The target was methylated-DNA--[protein]-cysteine S-methyltransferase from a mine drainage metagenome, and the binder was an antibody Fv, with heavy chain HC and light chain LC each numbered sequentially from its first residue.

Target sequence: MNHATPNFDTLCFDIMRTPVGPLRLIADDIGLRRICFEHDRHPRAEDGAGRHDAARLAAARTQLQQYFDGVRRDFDLPLHPLGTPFQLQVWNALRGIAHGTTISYAELAARIGNPAARRAVGAANGRNPLPIVVPCHRVIGRDGSLVGFGGGLEVKRTLLALEGNAAFALH
Starting binder, HC and LC: VH: EVQLQQSGTVLARPGTSVKMSCKASGYTFTKSEMHWVKQRPGQGLEWIGSIIPRIGIANYKQKFKGKAKLTAVTSASTAYMEVNSLTNEDSAVYYCTRWDSITNVEYWGQGTLVTVSA VL: DIQMTQTTSSLSASLGDRVTIGCRASQDVRFIYNWYQQKPDGAVRLLIYYADKLASGVPSRFSGSGSGTHFSLTISNLEQEDIGTYFCHQDGYLTETFGSGTKLEIK

Co-folded model of the target and the binder:
């Protein structure tokens, strides 16, 4: 459709230094829309949009800093992820995976009531617009393999190590 | 007060390795990455890499992968850098640095001078 | 692989001058670039972070500007204490990069 350009007028962003590189944080008037890594396997149109506004992103920045410092396990932020109904279902189920734990892709498919949809669940998991806050990194293969991650497997391994999973710490 | 105290001057021969230290005080060592910077005599600043002390994961500039090894001992609040296969190109002052994300103040160690000569 | 290029290696200016030091990044550094001063005695300090924010204790005669891949540091009303070498820096990526430096001398 020749006029399907998304409206980015309300978008704000901030950037923060983290142990996994700089993160770009993007929010609208409803809530947090996007967390972008240095390399993102599934970029979105809004990723380069919005005005710089550290005050609008202050809560997200503070909670993410506390997470990386090892003193926050759960996030309390208004979220506004955009996606298909199936994607939203998967991402909502991810929010139930506790800090420092992991589940398989099959377990995630079962949690959304569709145990036959493992491949589609994996694809939705990789396209999560709000990594870390919506913990797609906590889903791994049954054999312990990392499989995939929107920000790359090095970032996924680091996040799991930060959460206390010794199998993923280096050295 | 935050302090980064680095180990003393090293005189080394080509082909050997050196391990230098950066002892941190005045903050919680595990809450910040430690960064390392090289400066050859009369040259500019060059970022080497960083380490996350809590989990031991390091990141390197490509030219230093395999050349520098970053480690940390959290019980001693000390970061280490080992530079291997020394050549004259490795003669430099090496700094450890830390950014305080709350105050946006950056702290530098005093530097470790490494001189590589035959 | 991000390069930070400072094409001017040295610069002479008079007390009270307005001086601009430029830097170019090989790709967009996503708003995160900084300026550092190294005094003749070797001491290094951060001057400007996140493009245009003054670091603690830095006089307001220092300012940063630019966007995308082109950045500048401006020193208005140059003072004797401003002698030193100025480095641009990016940390918009996990791997960081310094520019080669611009040595500032006062006539």
């Amino acid at each position: 459709m020749n006029h399907a350009t998304p409206n980015f007028d309300t978008l704000c962003f901030d950037i923060m230094r983290t142990p996994v590189g700089p993160l770009r944080l993007i929010a609208d008037d409803i809530g947090l829309r996007r967390i972008c890594f240095e390399h993102d396997r599934h970029p979105r149109a809004e990723d380069g949009a919005g005005r710089h506004d550290a005050a609008r992103l202050a809560a997200a920045r503070t909670q993410l800093q506390q997470y990386f410092d090892g003193v926050r396990r759960d996030f309390d932020l208004p979220l506004h992820p955009l996606g298909t109904p199936f994607q939203l279902q998967v991402w909502n189920a991810l929010r139930g995976i506790a800090h420092g734990t992991t589940i398989s892709y099959a377990e995630l498919a079962a949690r959304i009531g569709n145990p036959a949809a493992r491949r589609a669940v994996g694809a939705a998991n990789g396209r999560n617009p709000l990594p870390i806050v919506v913990p797609c990194h906590r889903v791994i293969g049954r054999d312990g393999s990392l499989v995939g991650f929107g920000g790359g497997l090095e970032v996924k391994r680091t996040l799991l190590a930060l959460e206390g999973n010794a199998a993923f710490a280096l050295h | 007060e935050v302090q980064l105290q680095q180990s003393g001057t090293v005189l080394a021969r080509p082909g050997t390795s050196v391990k230098m230290s950066c002892k941190a005080s005045g903050y919680t060592f595990t809450k910040s990455e430690m960064h390392w910077v090289k400066q050859r005599p009369g040259q500019g600043l060059e970022w080497i890499g960083s380490i996350i002390p809590r989990i031991g994961i390091a990141n390197y500039k490509q030219k230093f992968k395999g050349k520098a090894k970053l480690t940390a001992v959290t019980s001693a609040s000390t970061a280490y850098m080992e530079v291997n296969s020394l050549t004259n190109e490795d003669s430099a002052v090496y700094y450890c640095t830390r950014w305080d994300s709350i105050t946006n103040v950056e702290y530098w160690g005093q530097g470790t001078l490494v001189t590589v000569s035959a | 692989d991000i390069q930070m290029t400072q094409t001017t290696s040295s610069l002479s200016a008079s007390l009270g001058d307005r001086v601009t030091i430029g830097c170019r990044a090989s790709q967009d550094v996503r708003f995160i670039y900084n300026w550092y001063q190294q005094k003749p005695d070797g001491a290094v300090r951060l001057l400007i972070y996140y493009a245009d924010k003054l670091a603690s204790g830095v006089p307001s005669r220092f300012s940063g500007s630019g966007s995308g891949t082109h950045f500048s540091l401006t020193i208005s009303n140059l003072e004797q204490e401003d002698i030193g070498t100025y480095f641009c820096h990016q940390d918009g990526y996990l791997t960081e990069t310094f520019g080669s430096g611009t040595k500032l001398e006062i006539k």

Structures and outcomes alike were computed, not measured: the effect of each swap was judged from how a structure prediction model rated the resulting interface.

The first variant carried a single swap, LC Y93W, in the third light-chain loop (CDR-L3). In the starting design Y93 rested against the target's E38. After Y93W, the binder was predicted to show a gain in affinity over the starting design, and the swap was carried forward. In the model W93 lay against the target's V20, G21 and V155, while its backbone hydrogen-bonded to E38. The whole pose shifted, so the comparison was not purely local, but a likely reason is that tryptophan offered a larger, less polar aromatic surface to this mostly apolar patch.

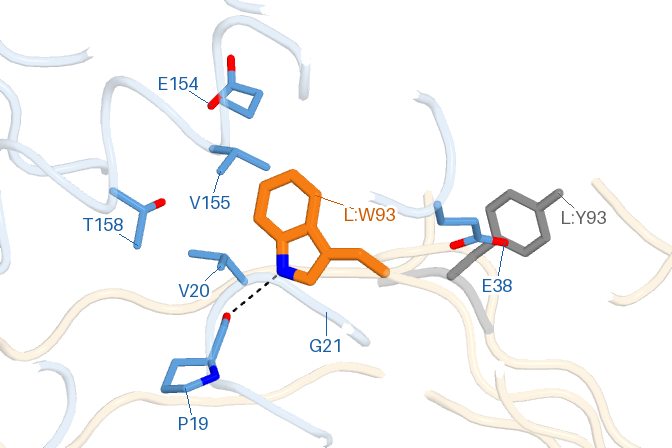
LC Y93W, with the old binder laid onto the new pose: old side chain gray, new one orange, and target residues, including V20, G21, E38 and V155, blue. Dashes in these pictures mark polar contacts in a single prediction; only those that persist from model to model count as bonds in the text.

The next variant joined two heavy-chain swaps, I55V in CDR-H2 and I102V in CDR-H3. I55 had lain against the target's A161 and L162, and I102 against its Q65. I55V/I102V was predicted to make binding stronger, and both swaps joined the working design. The local contacts did not explain the gain. V55 kept only L162, and V102 had no steady contact with the target. Elsewhere HC S101 picked up a hydrogen bond to Q65, and LC R30 one to the backbone of E38. Since the two swaps were made together, neither could be credited alone.

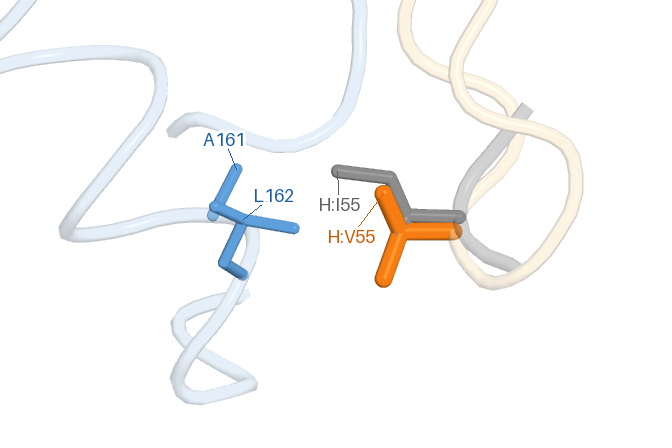
HC I55V beside the target's A161 and L162.

LC L94F then replaced a CDR-L3 leucine that touched the target's E154. The swap was predicted to render the binder less potent at binding the target than the working design, and L94 was kept. F94 still met E154, so the loss did not show at the site itself. Farther away, HC E33 lost its contact with P19 and HC I52 its contact with L162. The bulkier ring may have been harder to accommodate, though the contacts do not prove it.

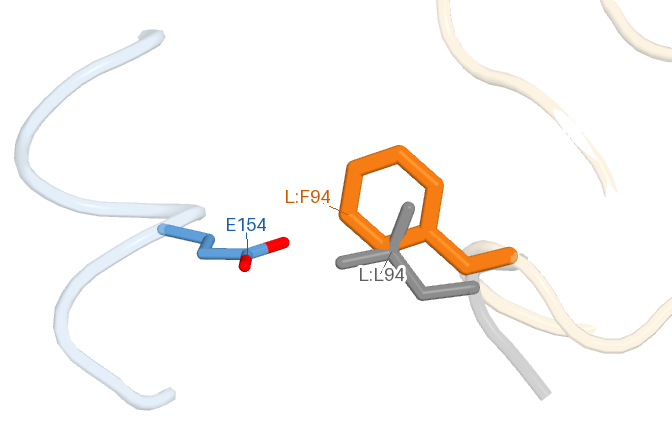
LC L94F beside the target's E154.

LC F31R/W93L changed two aromatic residues. In the working design F31, in CDR-L1, sat among the target's I15, P22, R24, C36, F37 and E38, with its backbone hydrogen-bonded to E38. W93 lay against V20, G21, E154 and V155, and its side chain hydrogen-bonded to the backbone of P19. After F31R/W93L, the binder was predicted to show a large loss in affinity relative to the working design, which stayed as it was. Neither new side chain was placed with confidence, so no replacement contacts could be read. Arginine would have brought positive charge towards the target's R24, a plausible penalty, but the pair did not separate that from the loss of W93.

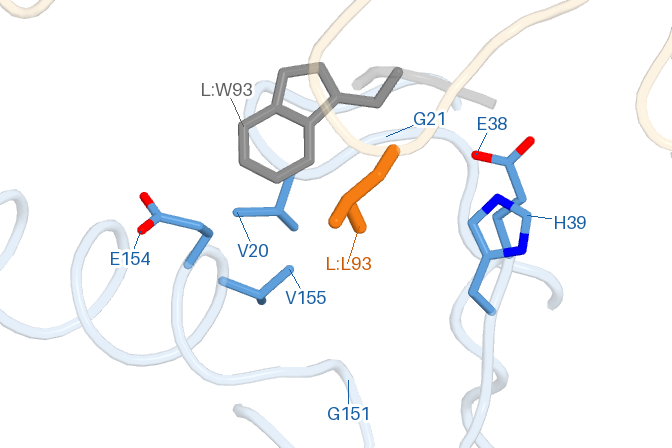
LC W93L near the target's V20, G21, E154 and V155.

LC F31L/G92D paired the same CDR-L1 phenylalanine, with the contacts just described, with a CDR-L3 glycine that made only marginal contact with the target's E38. F31L/G92D was predicted to make binding much weaker, and neither swap was kept. L31 retained P22, R24 and E38 but lost I15, C36 and F37. D92 gained a hydrogen bond to H39, which evidently did not compensate. Leucine lacks phenylalanine's aromatic ring, which may have contributed, but the double change left the shares of the two swaps unresolved.

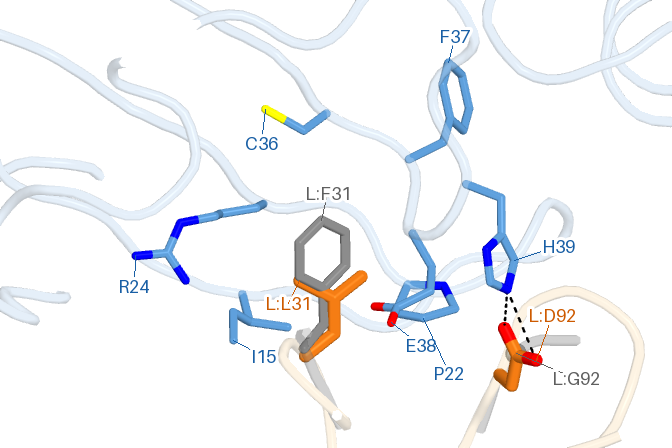
LC F31L and G92D among the target's P22, R24, C36, F37, E38 and H39.

LC F31Y tested that phenylalanine alone, adding only a hydroxyl group to the ring that touched I15, P22, R24, C36, F37 and E38. The swap was predicted to render the binder far less potent at binding the target than the working design, so F31 remained. Of the six target residues, Y31 touched only R24. LC D91 and E96 gained contacts with the target's R17, yet the prediction still fell. The added polarity probably suited this largely apolar surface poorly.

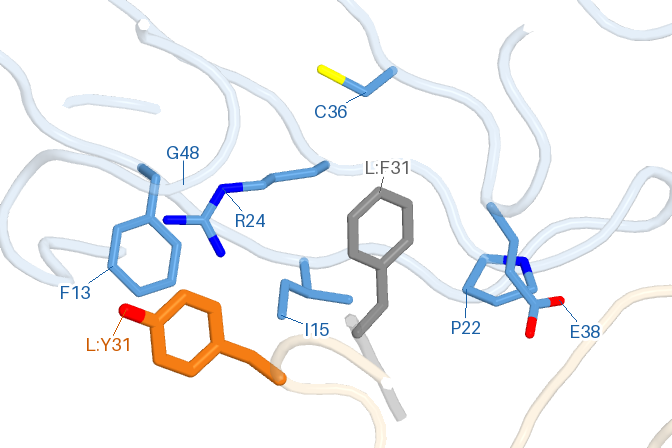
LC F31Y near the target's I15, P22, R24, C36 and E38.

LC W93F kept an aromatic ring at position 93 but removed the indole that hydrogen-bonded to the backbone of P19 and lay against V20, G21, E154 and V155. After W93F, the binder was predicted to show parity in affinity with the working design, and W93 was retained. F93 kept all four packing contacts and lost the hydrogen bond. This suggests that an apolar aromatic ring mattered more here than that bond.

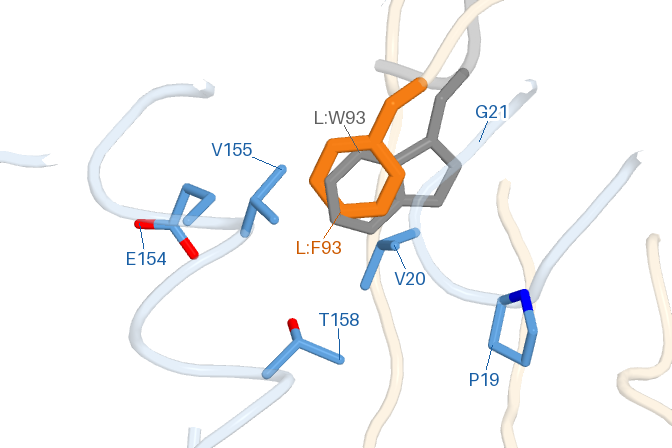
LC W93F beside the target's P19, V20, G21, E154 and V155.

HC E33W exchanged a charged CDR-H1 residue, which touched the target's P19, for a large aromatic one. E33W was predicted to make binding stronger, and W33 entered the working design alongside HC V55, HC V102 and LC W93. W33 reached R17 and T18 as well as P19, and HC N59 gained a hydrogen bond to T158. The broader aromatic surface likely suited the proline and its neighbors better than glutamate's charged side chain had.

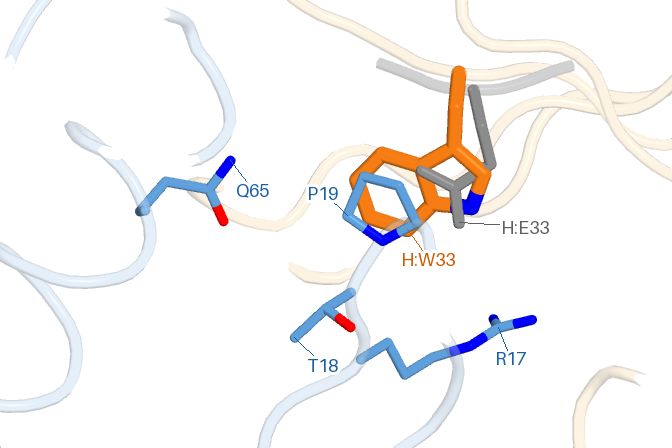
HC E33W beside the target's R17, T18 and P19.

LC G92D was then made on its own. In the updated working design, G92 had no steady contact with the target. The swap was predicted to render the binder less potent at binding the target than the working design, and G92 was kept. D92 touched E38 and H39 and hydrogen-bonded to H39, but it also placed a negative charge close to the negative charge of E38. That repulsion may have outweighed the new bond.

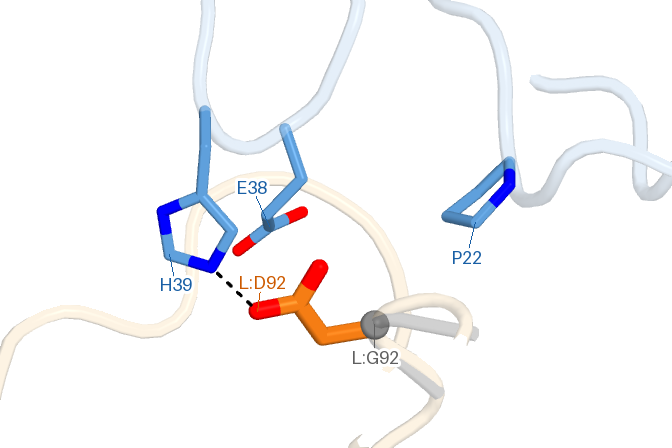
LC G92D beside the target's P22, E38 and H39.

HC W99V/LC G92I combined a CDR-H3 swap with another change at the CDR-L3 glycine. W99 had lain against the target's R17, while G92 still made no steady contact. After W99V/G92I, the binder was predicted to show a large loss in affinity relative to the working design, and neither swap was kept. V99 still met R17, though with a much smaller side chain, and I92 came up against E38. LC F31 also lost P22 and C36. Loss of tryptophan's surface and an apolar side chain set against a charged one are both plausible causes, and this pair could not tell them apart.

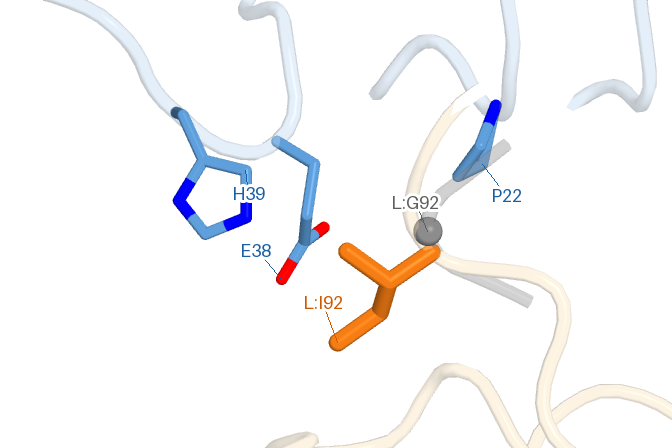
LC G92I beside the target's P22, E38 and H39.

LC R30E reversed a charge in CDR-L1, where R30 made only slight contact with the target's R24 and E38. R30E was predicted to make binding much weaker, and R30 stayed. E30 formed a salt bridge with R24, so the outcome ran against the most visible new contact. At the same time, LC F31 lost R24 and C36, and HC N59 lost its bond to T158. A negative charge near E38 may have been unfavorable, but the contacts left the size of the drop largely unexplained.

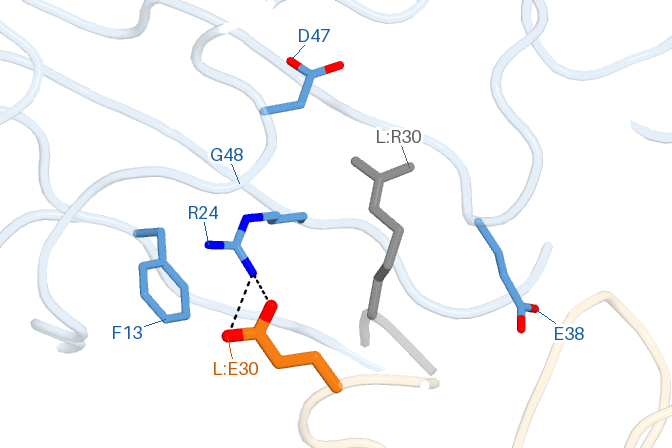
LC R30E near the target's R24, E38 and D47.

HC I57G removed the side chain of a CDR-H2 isoleucine that lay against the target's A161 and L162. The swap was predicted to render the binder equally potent at binding the target, relative to the working design, and I57 was retained. G57 made only a marginal contact with A169, while HC R54 gained a hydrogen bond to the backbone of L162. The apolar contact from I57 seems to have added little to the prediction.

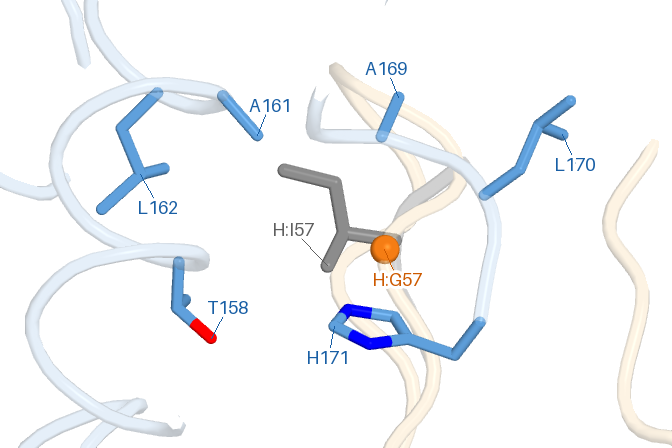
HC I57G near the target's A161, L162 and A169.

LC F31Y/W93L revisited both light-chain aromatics in the design that now carried W33. F31 touched P22, L23, R24, C36, F37 and E38, while W93 kept its bond to the backbone of P19 and its contacts with V20, G21, E154 and V155. After F31Y/W93L, the binder was predicted to show a loss in affinity relative to the working design, which did not change. Y31 held R24, C36, F37 and E38, but L93 touched only F37. Losing the aromatic ring at 93 could account for part of the drop, with tyrosine's added polarity another possible contributor.

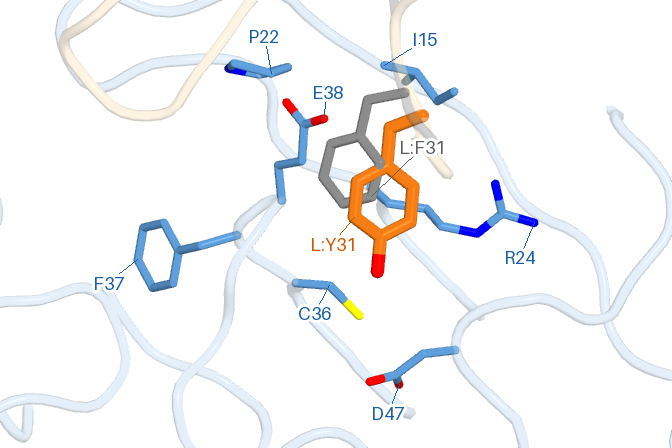
LC F31Y near the target's P22, R24, C36, F37 and E38.

HC N59Q/LC F31V joined a CDR-H2 swap to another at the CDR-L1 phenylalanine. N59 had hydrogen-bonded to the target's T158, and F31 had the same six contacts as before. N59Q/F31V was predicted to make binding weaker, and both original residues stayed. Q59 preserved the bond to T158, whereas V31 kept only P22 and E38. Valine's smaller, non-aromatic side chain is the likelier source of the loss, but the longer glutamine could not be excluded.

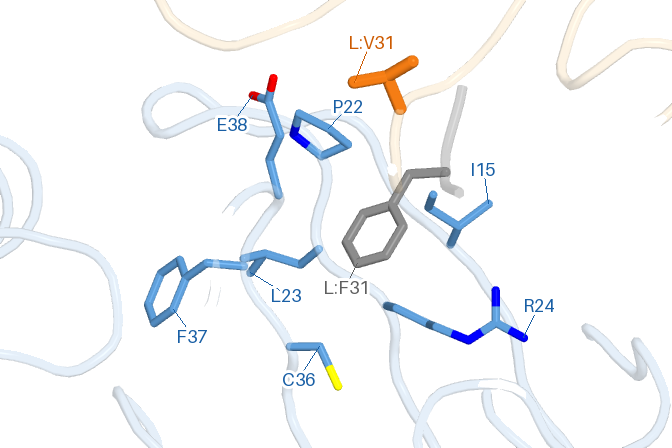
LC F31V near the target's P22, L23, R24, C36, F37 and E38.

HC V55S replaced the CDR-H2 valine that touched the target's L162 with a small polar residue. The swap was predicted to render the binder equally potent at binding the target, relative to the working design, and V55 was kept. S55 made only a marginal contact with L162, and HC R54 lost its hydrogen bonds to the backbones of F68 and D69 but gained contact with V71. Apolar packing at position 55 therefore appeared to matter little.

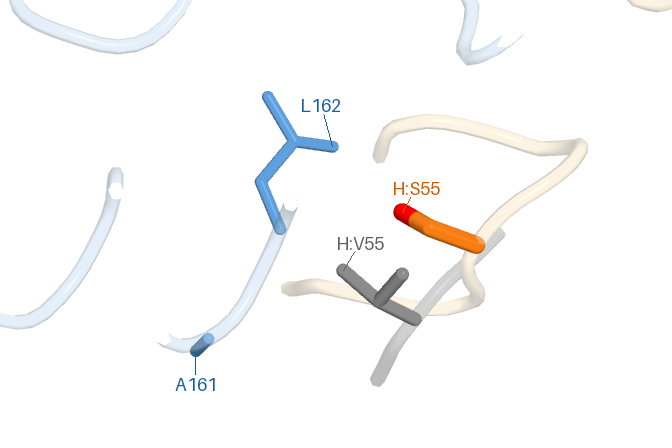
HC V55S beside the target's A161 and L162.

The best design overall was thus the starting Fv with HC E33W, I55V and I102V and LC Y93W, predicted to bind far more strongly than the start.

Best design, HC and LC: VH: EVQLQQSGTVLARPGTSVKMSCKASGYTFTKSWMHWVKQRPGQGLEWIGSIIPRVGIANYKQKFKGKAKLTAVTSASTAYMEVNSLTNEDSAVYYCTRWDSVTNVEYWGQGTLVTVSA VL: DIQMTQTTSSLSASLGDRVTIGCRASQDVRFIYNWYQQKPDGAVRLLIYYADKLASGVPSRFSGSGSGTHFSLTISNLEQEDIGTYFCHQDGWLTETFGSGTKLEIK

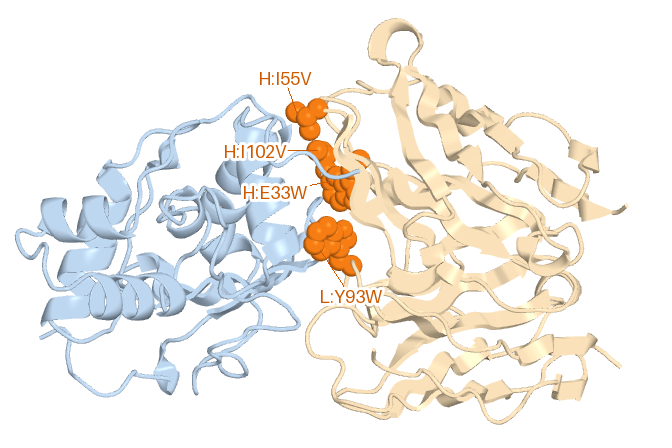
The whole final complex, with the target pale blue, the binder pale orange and the side chains that differ from the start shown as orange spheres.

Taken together, the predictions favored a binder that meets this target with apolar aromatic side chains at a few key positions. LC 31 was the most demanding: phenylalanine sat among P22, L23, R24, C36, F37 and E38, and every variant that replaced it was predicted to be weaker, although only tyrosine was tested alone. At LC 93, tryptophan or phenylalanine suited the patch of V20, G21, E154 and V155. Leucine appeared there only alongside changes at F31, so its own cost is uncertain. At HC 33, tryptophan was favored over glutamate against R17, T18 and P19.

Near E38, the predictions favored leaving LC G92 small and uncharged and LC R30 positive. Aspartate at 92 and glutamate at 30 were each unfavorable alone, even with new polar contacts to the target. Isoleucine at 92 was tested only together with the loss of HC W99, so neither residue can be judged separately. LC 94 favored leucine over the bulkier phenylalanine.

HC 55 and 57 were more forgiving, tolerating serine and glycine respectively, which makes them reasonable places for changes made for other purposes. The target's R17 was met by acidic side chains, LC D91 and HC E106, in the final model. Keeping them is sensible on grounds of charge, but neither was varied. The main things to avoid are added polarity or lost aromatic surface at LC 31, and new negative charge beside E38.